Editing a nanobody against a hemerythrin-like protein

The target was a protein from Campylobacterota containing a hemerythrin-like, metal-binding domain.

Target sequence: MEFYMIELNTIPLVPIDSMNETHLEEVEIINTLLTQLQAKADFVVISKTFEELLEHMQEHFATEEKMMQDAHYPSFRMHKADHDKVLNETRYAEMEWRNRKEIDALKAYFEEEILTWLDQHIKAMDTPMADFLGTKHARYGL

Starting nanobody, numbered sequentially along the chain: QVQLQESGGGLVQAGGSLRLSCAASGSISSVIIVGWYRQAPGKQREFVAISNGLQAVYAGSVKGRFTISRDNAKNTVYLQMNSLEPEDTAVYYCNVYLGTTKYWGQGTQVTVSA

Backbone model:
């Protein structure tokens, strides 16, 4: 039952600056949420940060999806499917939070699910995407 | 707030080596990500190297020739550049991320002659 935050230096890096910035911003929101959950902050405070996270995730995924579409990335559908899956699971977790208000359950969800997903997604999905986009630098958007 | 200053640039023959340094005005021990970028005349700034201390990622055009590193005790980020080519001619910029805030250096000119 130890307190756990995502250490920023463990976030895998990709060769596209804006993607790394977005990943750092998202982890900062997650860490704020985990800090609030550890401190047993008020329901309204936690719920506001969770909403901010969902909004950031939606923008994050929409931006990457547009980049992939514009570049005609061959694995776009597989990458988007992983985005849709985690976003749906996170929305479900937010609904459960609103209904049950169980701090320890929500904290466990982020500590166990989000850390694992983030690492795996960046390594398996974002890295090949960023490599592909890098090879098209000289021929922007053909 | 962090101030960064690059040094170590200059004129070098093709095949030569340079080591760029990026000195920070304060401690970089809490800096999460360090990076190097470059901009040739008339071109967009391009990614060269980035590191979080556990891994480093390089642009394909420099992989195997360039090495990013940092020395927290000296508050300095480095770029070792080997086997330089005329296409490496550019102004080189370092950056660091403190949290999510990105700080840029002033740039140092590297010129590789044929």
């Amino acid at each position: 039952m130890e307190f756990y935050m995502i250490e920023l230096n463990t976030i895998p890096l990709v060769p596209i600056d804006s993607m790394n910035e977005t990943h750092l911003e998202e982890v900062e929101i997650i860490n704020t949420l985990l800090t609030q959950l550890q401190a047993k902050a008020d329901f309204v405070v936690i719920s506001k940060t969770f909403e901010e996270l969902l909004e950031h995730m939606q923008e994050h995924f929409a931006t990457e999806e547009k980049m992939m579409q514009d570049a005609h990335y061959p694995s776009f559908r597989m990458h988007k499917a992983d985005h849709d899956k985690v976003l749906n699971e996170t929305r479900y977790a937010e609904m459960e939070w609103r209904n049950r208000k169980e701090i320890d359950a929500l904290k466990a969800y982020f500590e166990e699910e989000i850390l694992t997903w983030l690492d795996q997604h960046i390594k398996a999905m974002d890295t090949p995407m960023a490599d592909f986009l890098g090879t098209k630098h000289a021929r922007y958007g053909l | 707030q962090v101030q960064l200053q690059e040094s170590g640039g200059g004129l070098v023959q093709a095949g030569g080596s340079l080591r760029l340094s990026c000195a920070a005005s304060g401690s970089i021990s809490s800096v999460i990500i360090v990076g190097w970028y470059r901009q040739a005349p008339g071109k967009q700034r391009e990614f060269v190297a980035i590191s979080n201390g556990l891994q480093a990622v390089y642009a394909g055009s420099v992989k195997g020739r360039f090495t990013i590193s940092r020395d927290n005790a000296k508050n300095t980020v480095y770029l070792q550049m080997n086997s330089l080519e005329p296409e490496d001619t550019a102004v080189y910029y370092c950056n660091v991320y403190l949290g999510t805030t990105k700080y840029w250096g002033q740039g140092t000119q590297v010129t590789v002659s044929a």

All structures here were modeled, so every effect on binding is a prediction rather than a measurement.

The edits Ile33 to Val and Asn95 to Phe were predicted to spare affinity for the target. The binder's Ile33, in CDR1, had rested against target Leu13, whereas the shorter valine only grazed target Leu24. In CDR3, Asn95 had made no steady contact, and phenylalanine just brushed target Asp17. The starting design remained the parent, meaning the best design so far and the basis of the next variant.

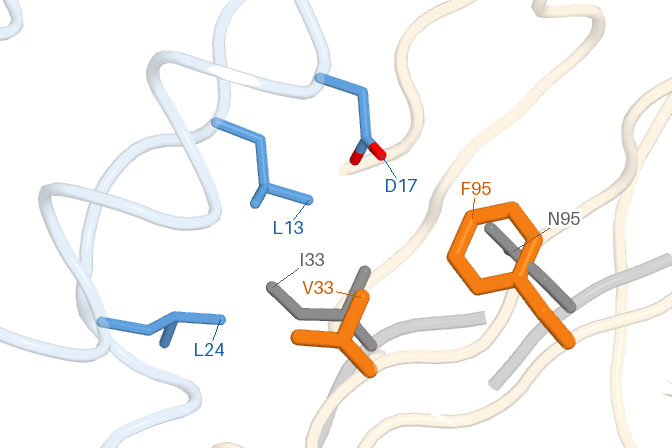
Ile33 to Val and Asn95 to Phe near target Leu13, Asp17 and Leu24, with old side chains in gray, new ones in orange and target residues in blue. Each close-up shows one of several predicted models, with close polar atoms joined by dashes; the text counts only contacts that most of the models share.

What Leu54 to Ile and Val57 to Thr did was reduce predicted binding. In the parent's CDR2, Leu54 lay against target Thr10, and Val57 against target Leu13 and Pro15. The variant could not be placed with confidence, so its contacts were unknown. Threonine resembles valine in shape but carries a hydroxyl, which may have suited that nonpolar patch poorly, though the other edit could also have contributed.

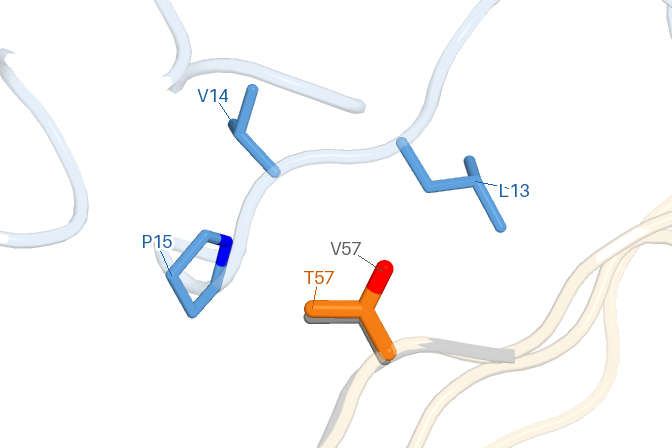
Val57 to Thr beside target Leu13, Val14 and Pro15.

With Ile32 to Leu and Asn52 to Ile, the binder was predicted to grip the target far worse. The parent's Ile32, in CDR1, touched target Leu8. Its Asn52, in CDR2, hydrogen-bonded to the backbone of target Asn9 and Ile11 while nestling against Asn9 and Leu13. No reliable pose emerged. An isoleucine side chain cannot form hydrogen bonds, so it may have left the backbone of this target loop without a partner.

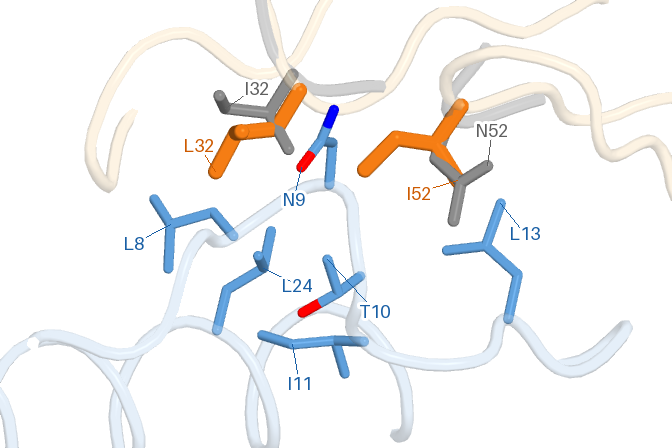
Asn52 to Ile and Ile32 to Leu, laid onto the parent's pose, near target Leu8, Asn9, Ile11 and Leu13.

Asn52 to Gln together with Thr100 to His seemed to diminish modeled affinity sharply. The binder's Thr100, in CDR3, had sat against Leu24, Glu25 and Glu28 on a target helix, and the variant's position was uncertain. Glutamine keeps asparagine's amide but extends it by one carbon, perhaps too far to meet the same backbone atoms. The histidine ring might also have crowded the helix.

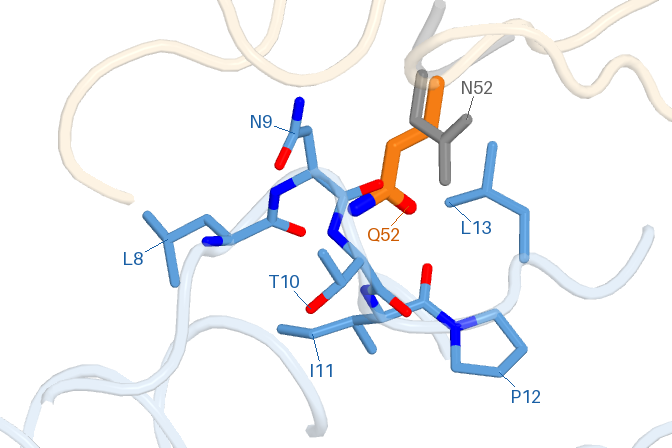
Asn52 to Gln, laid onto the parent's pose, beside target Asn9, Ile11 and Leu13.

The Ser51 to Asp and Leu54 to Ser variant was built from the same parent, and it was computed to be the weaker binder. In CDR2, Ser51 had only skimmed target Leu13, while Leu54 had covered Thr10. With no dependable model of the variant, the cause stayed open. A new charge next to the Asn52 side chain and the nonpolar target Leu13 was one possibility.

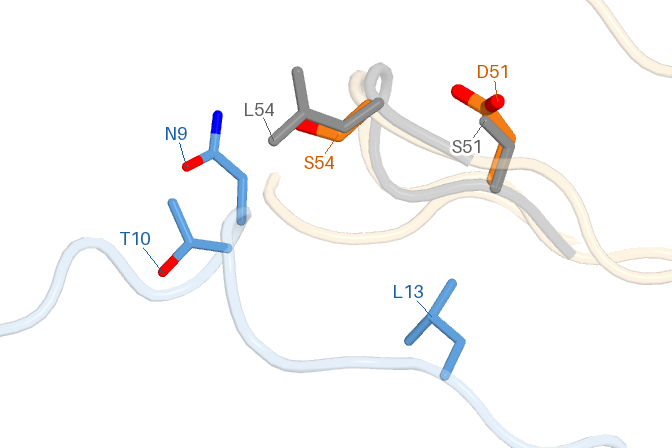
Leu54 to Ser and Ser51 to Asp near target Asn9, Thr10 and Leu13.

Ile33 to Asn with Asn52 to Gly seemed to hurt predicted binding badly. Both original side chains had touched target Leu13, and no convincing complex was found without them. Glycine has no side chain to bond with the target's backbone, and asparagine is a poor substitute for isoleucine against a leucine, so either edit could have done harm.

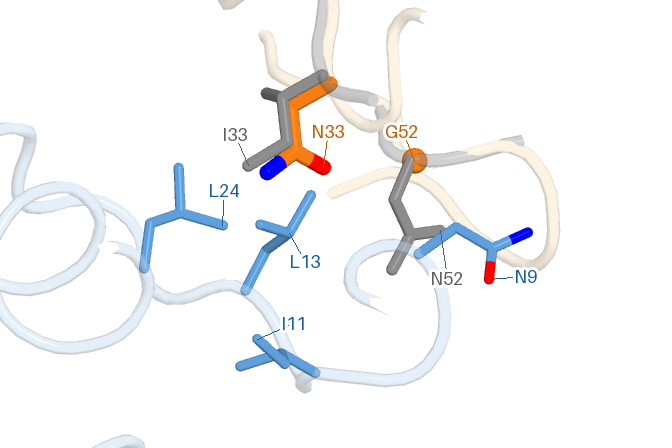
Asn52 to Gly and Ile33 to Asn, laid onto the parent's pose, near target Asn9, Ile11, Leu13 and Leu24.

The edits Ile50 to Trp and Lys102 to Asn were predicted to compromise affinity severely. In the parent, Ile50 of CDR2 pressed against target Leu13, and Lys102 of CDR3 formed salt bridges with target Asp17 and Glu21. The variant had no trustworthy pose. Tryptophan may have been too large for the space, and neutral asparagine could not supply the positive charge that had complemented the acidic helix.

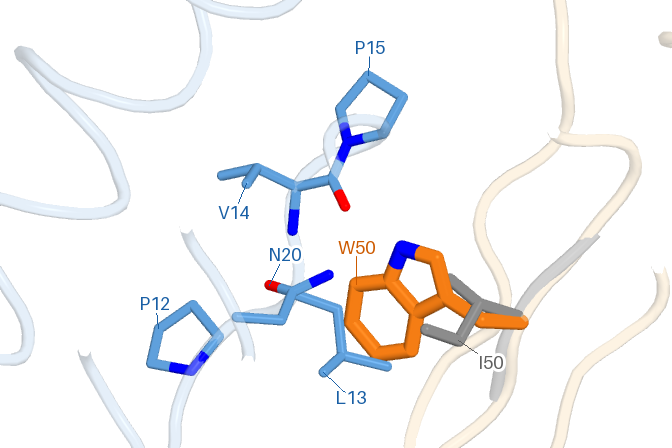
Ile50 to Trp, laid onto the parent's pose, near target Leu13, Val14 and Pro15.

What Ile32 to Asp and Thr100 to Ser did was boost predicted binding. The binder's Asp32 kept the contact with target Leu8 and also reached Asn9. Ser100 stayed against target Leu24 and Glu25, and where threonine had simply touched Glu28, serine hydrogen-bonded to it through both its backbone and its side chain. Losing the methyl group may have let this residue settle into a better bonding geometry, but the gain belonged to the pair. This variant became the parent.

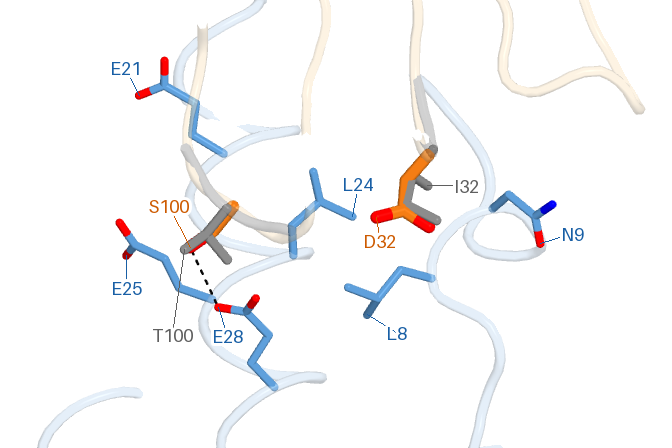
Thr100 to Ser and Ile32 to Asp with target Leu8, Asn9, Leu24, Glu25 and Glu28.

With Asn52 to Lys and Ser100 to Pro, the binder was expected to hold the target much less well. The parent used these positions to hydrogen-bond to the target's loop backbone and to its Glu28, and the variant could not be positioned reliably. Lysine was probably too long to stand in for asparagine. Proline has neither a hydroxyl nor a backbone NH to offer a glutamate.

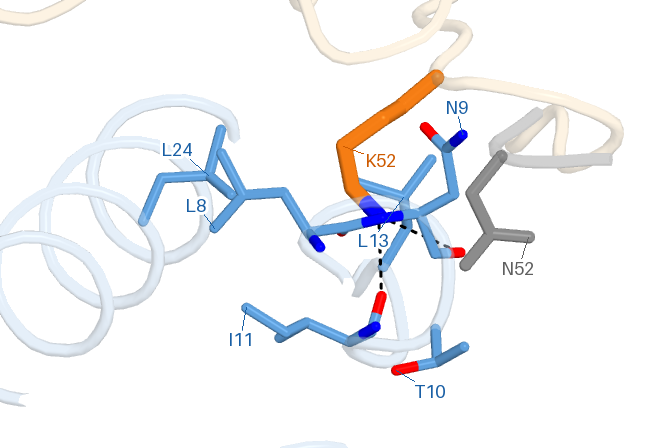
Asn52 to Lys beside target Asn9, Ile11 and Leu13.

Ile50 to Phe together with Asn52 to Leu seemed to diminish computed affinity greatly. Both parent residues bordered target Leu13, and the variant's contacts could not be established. Leucine is close to asparagine in size but lacks its amide, which suggested that filling the space at binder position 52 was not enough. The aromatic ring at position 50 may have added crowding.

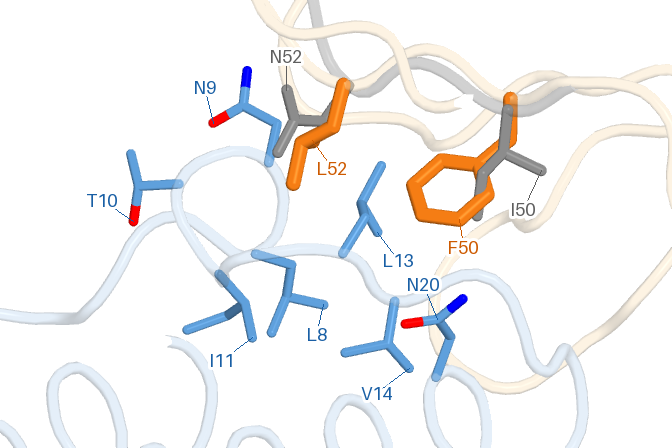
Asn52 to Leu and Ile50 to Phe, laid onto the parent's pose, near target Asn9, Ile11, Leu13 and Val14.

The Asp32 to Tyr and Tyr97 to Arg variant was predicted to be a far weaker binder than its parent. Tyr32 still touched target Leu8 but no longer Asn9. In CDR3, Tyr97 had hydrogen-bonded to target Asp17 and leaned on Glu21 and Leu24. Arginine kept the Leu24 contact and formed salt bridges with Glu21 and Glu28, but the bond to Asp17 disappeared, and the binder's Ser100 lost its hold on target Leu24 and Glu25. The new charge pairs apparently did not make up for the disturbed fit.

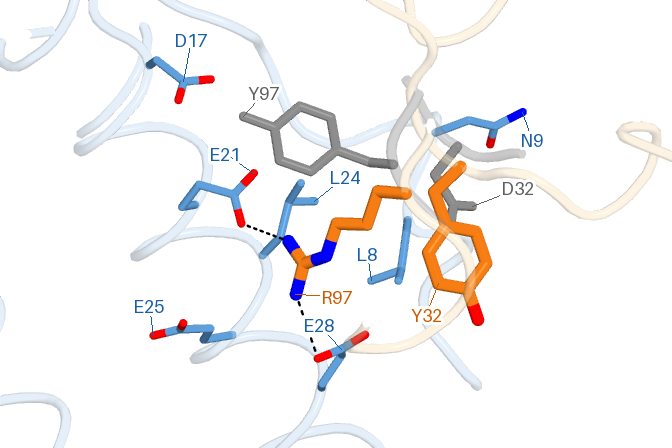
Tyr97 to Arg and Asp32 to Tyr with target Leu8, Asn9, Asp17, Glu21, Leu24 and Glu28.

Asp32 to Glu with Leu54 to Ala seemed neutral for predicted binding. The binder's Glu32 gave up target Leu8 but stayed against Asn9 and hydrogen-bonded to its backbone. Ala54 lost the contact with target Thr10. Either both edits mattered little or they offset each other, so a large side chain at position 54 did not appear essential. The parent was kept.

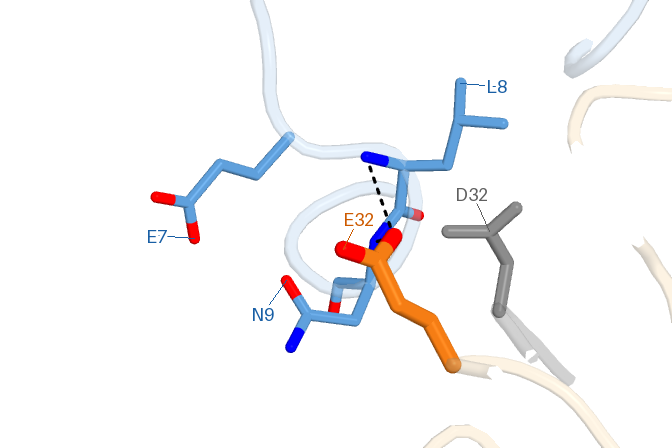
Asp32 to Glu beside target Glu7, Leu8 and Asn9.

The edits Leu54 to Phe and Tyr97 to Val were predicted to compromise affinity. The binder's Phe54 lay against target Asn9 instead of Thr10. Val97 made no steady contact, forfeiting tyrosine's interactions with target Asp17, Glu21 and Leu24. As with arginine at this position, Ser100 also came away from target Leu24 and Glu25, hinting that the tyrosine helped seat the rest of CDR3 on the helix.

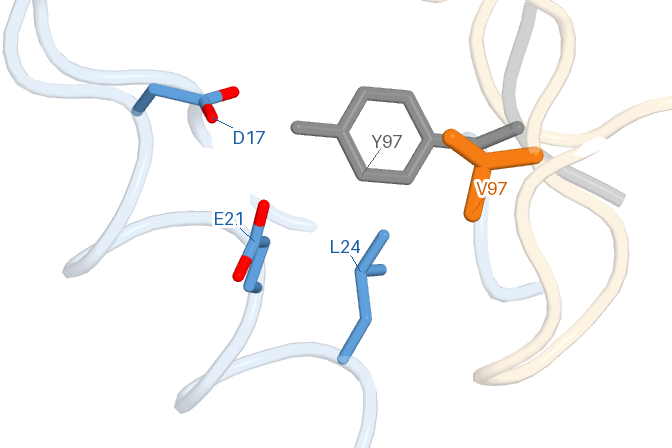
Tyr97 to Val near target Asp17, Glu21 and Leu24.

What Gly53 to Ala and Val57 to Ile did was boost predicted binding by a wide margin. In CDR2, Gly53 had made no steady contact, whereas Ala53 rested on target Asn9 and formed a backbone-to-backbone hydrogen bond with it. The binder's Asp32 also gained a hydrogen bond to the Asn9 backbone. Ile57 touched target Leu13, Val14 and Pro15, just as valine had in this parent. Alanine may have steadied the loop, and isoleucine may have filled the nonpolar patch more fully, but their shares could not be separated. This variant became the parent.

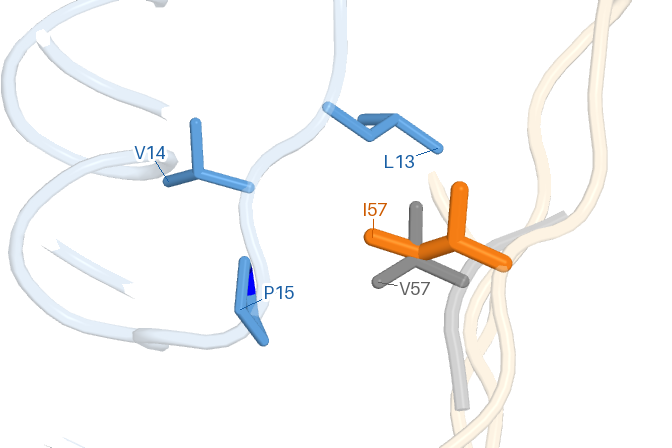
Val57 to Ile beside target Leu13, Val14 and Pro15.

With Asn52 to Tyr and Gln55 to Ile, the binder's modeled grip on the target was far worse. In this parent, Gln55 of CDR2 lay along target Leu13 and hydrogen-bonded to its backbone, as Asn52 did to that of Asn9 and Ile11. No credible pose was obtained. Both edits removed amides that had bonded to the target's loop, and tyrosine was probably too bulky as well.

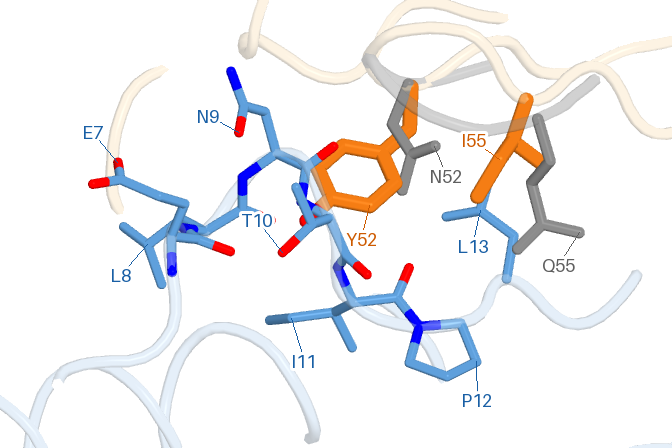
Asn52 to Tyr and Gln55 to Ile, laid onto the parent's pose, near target Asn9, Ile11, Pro12 and Leu13.

Ser51 to Asp together with Tyr97 to Pro seemed to diminish predicted affinity steeply. The binder's Ser51 had been only marginally in contact with target Leu13, while Tyr97 had spanned Asp17, Glu21 and Leu24. The variant's placement was unresolved. Proline offers neither tyrosine's aromatic face nor its hydroxyl, and it may have distorted CDR3. Asp51 had already appeared in a weaker variant, so it too remained suspect.

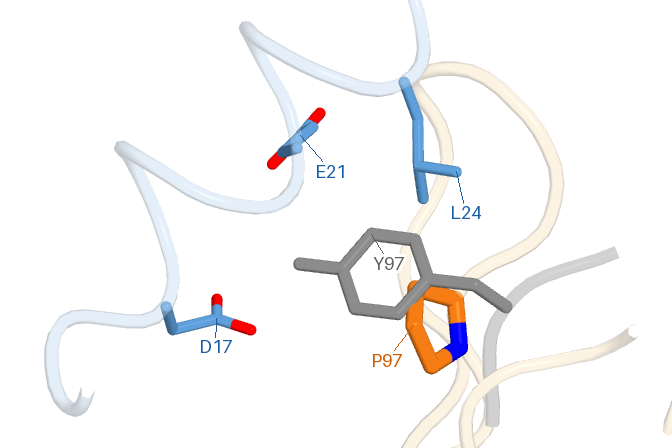
Tyr97 to Pro, laid onto the parent's pose, near target Asp17, Glu21 and Leu24.

The Asp32 to Gln and Asn52 to Ser variant was computed to be much the weaker binder beside its parent. Both original residues had hydrogen-bonded to the backbone of target Asn9, and the variant yielded no secure pose. Serine is polar but was probably too short to bridge target Asn9 and Ile11 as asparagine had, while glutamine removed the charge at binder position 32.

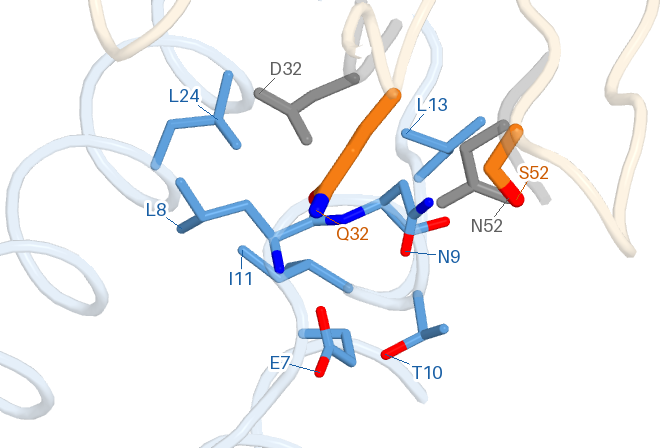
Asn52 to Ser and Asp32 to Gln, laid onto the parent's pose, near target Leu8, Asn9, Ile11 and Leu13.

The best design overall carried Ile32 to Asp, Gly53 to Ala, Val57 to Ile and Thr100 to Ser. It was predicted to bind far better than the starting nanobody, although confidence in its modeled interface was only moderate.

Final sequence: QVQLQESGGGLVQAGGSLRLSCAASGSISSVDIVGWYRQAPGKQREFVAISNALQAIYAGSVKGRFTISRDNAKNTVYLQMNSLEPEDTAVYYCNVYLGSTKYWGQGTQVTVSA

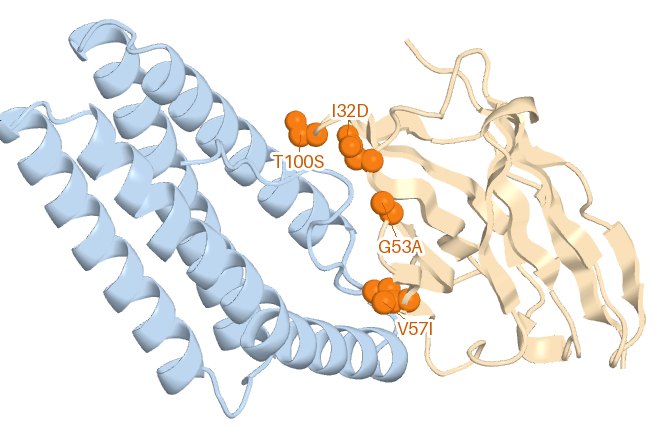
The whole final complex, with the target in pale blue, the binder in pale orange and side chains that differ from the start as orange spheres.

Along the target's loop from Leu8 to Pro15, the predictions favored a binder that paired with the backbone and covered the nonpolar side chains. Asn52 appeared central, since every variant that replaced it fared far worse, although each also carried a second edit. Around it, the favored binder residues were an acidic side chain at position 32, alanine at 53 and glutamine at 55. Aliphatic side chains at 33, 50 and 57 suited target Leu13, with Ile57 and the framework's Phe47 also covering Pro15.

On the target's acidic helix, the predictions favored the binder's Tyr97 and framework Tyr37 bonding to Asp17, Lys102 pairing with Asp17 and Glu21, and a small hydroxyl-bearing residue at 100 facing Glu28. With the caution that edits were only tried in pairs, they argued against replacing the binder's Asn52, Tyr97 or Lys102, and against aromatic bulk at 50, aspartate at 51, threonine at 57 and proline at 97 or 100.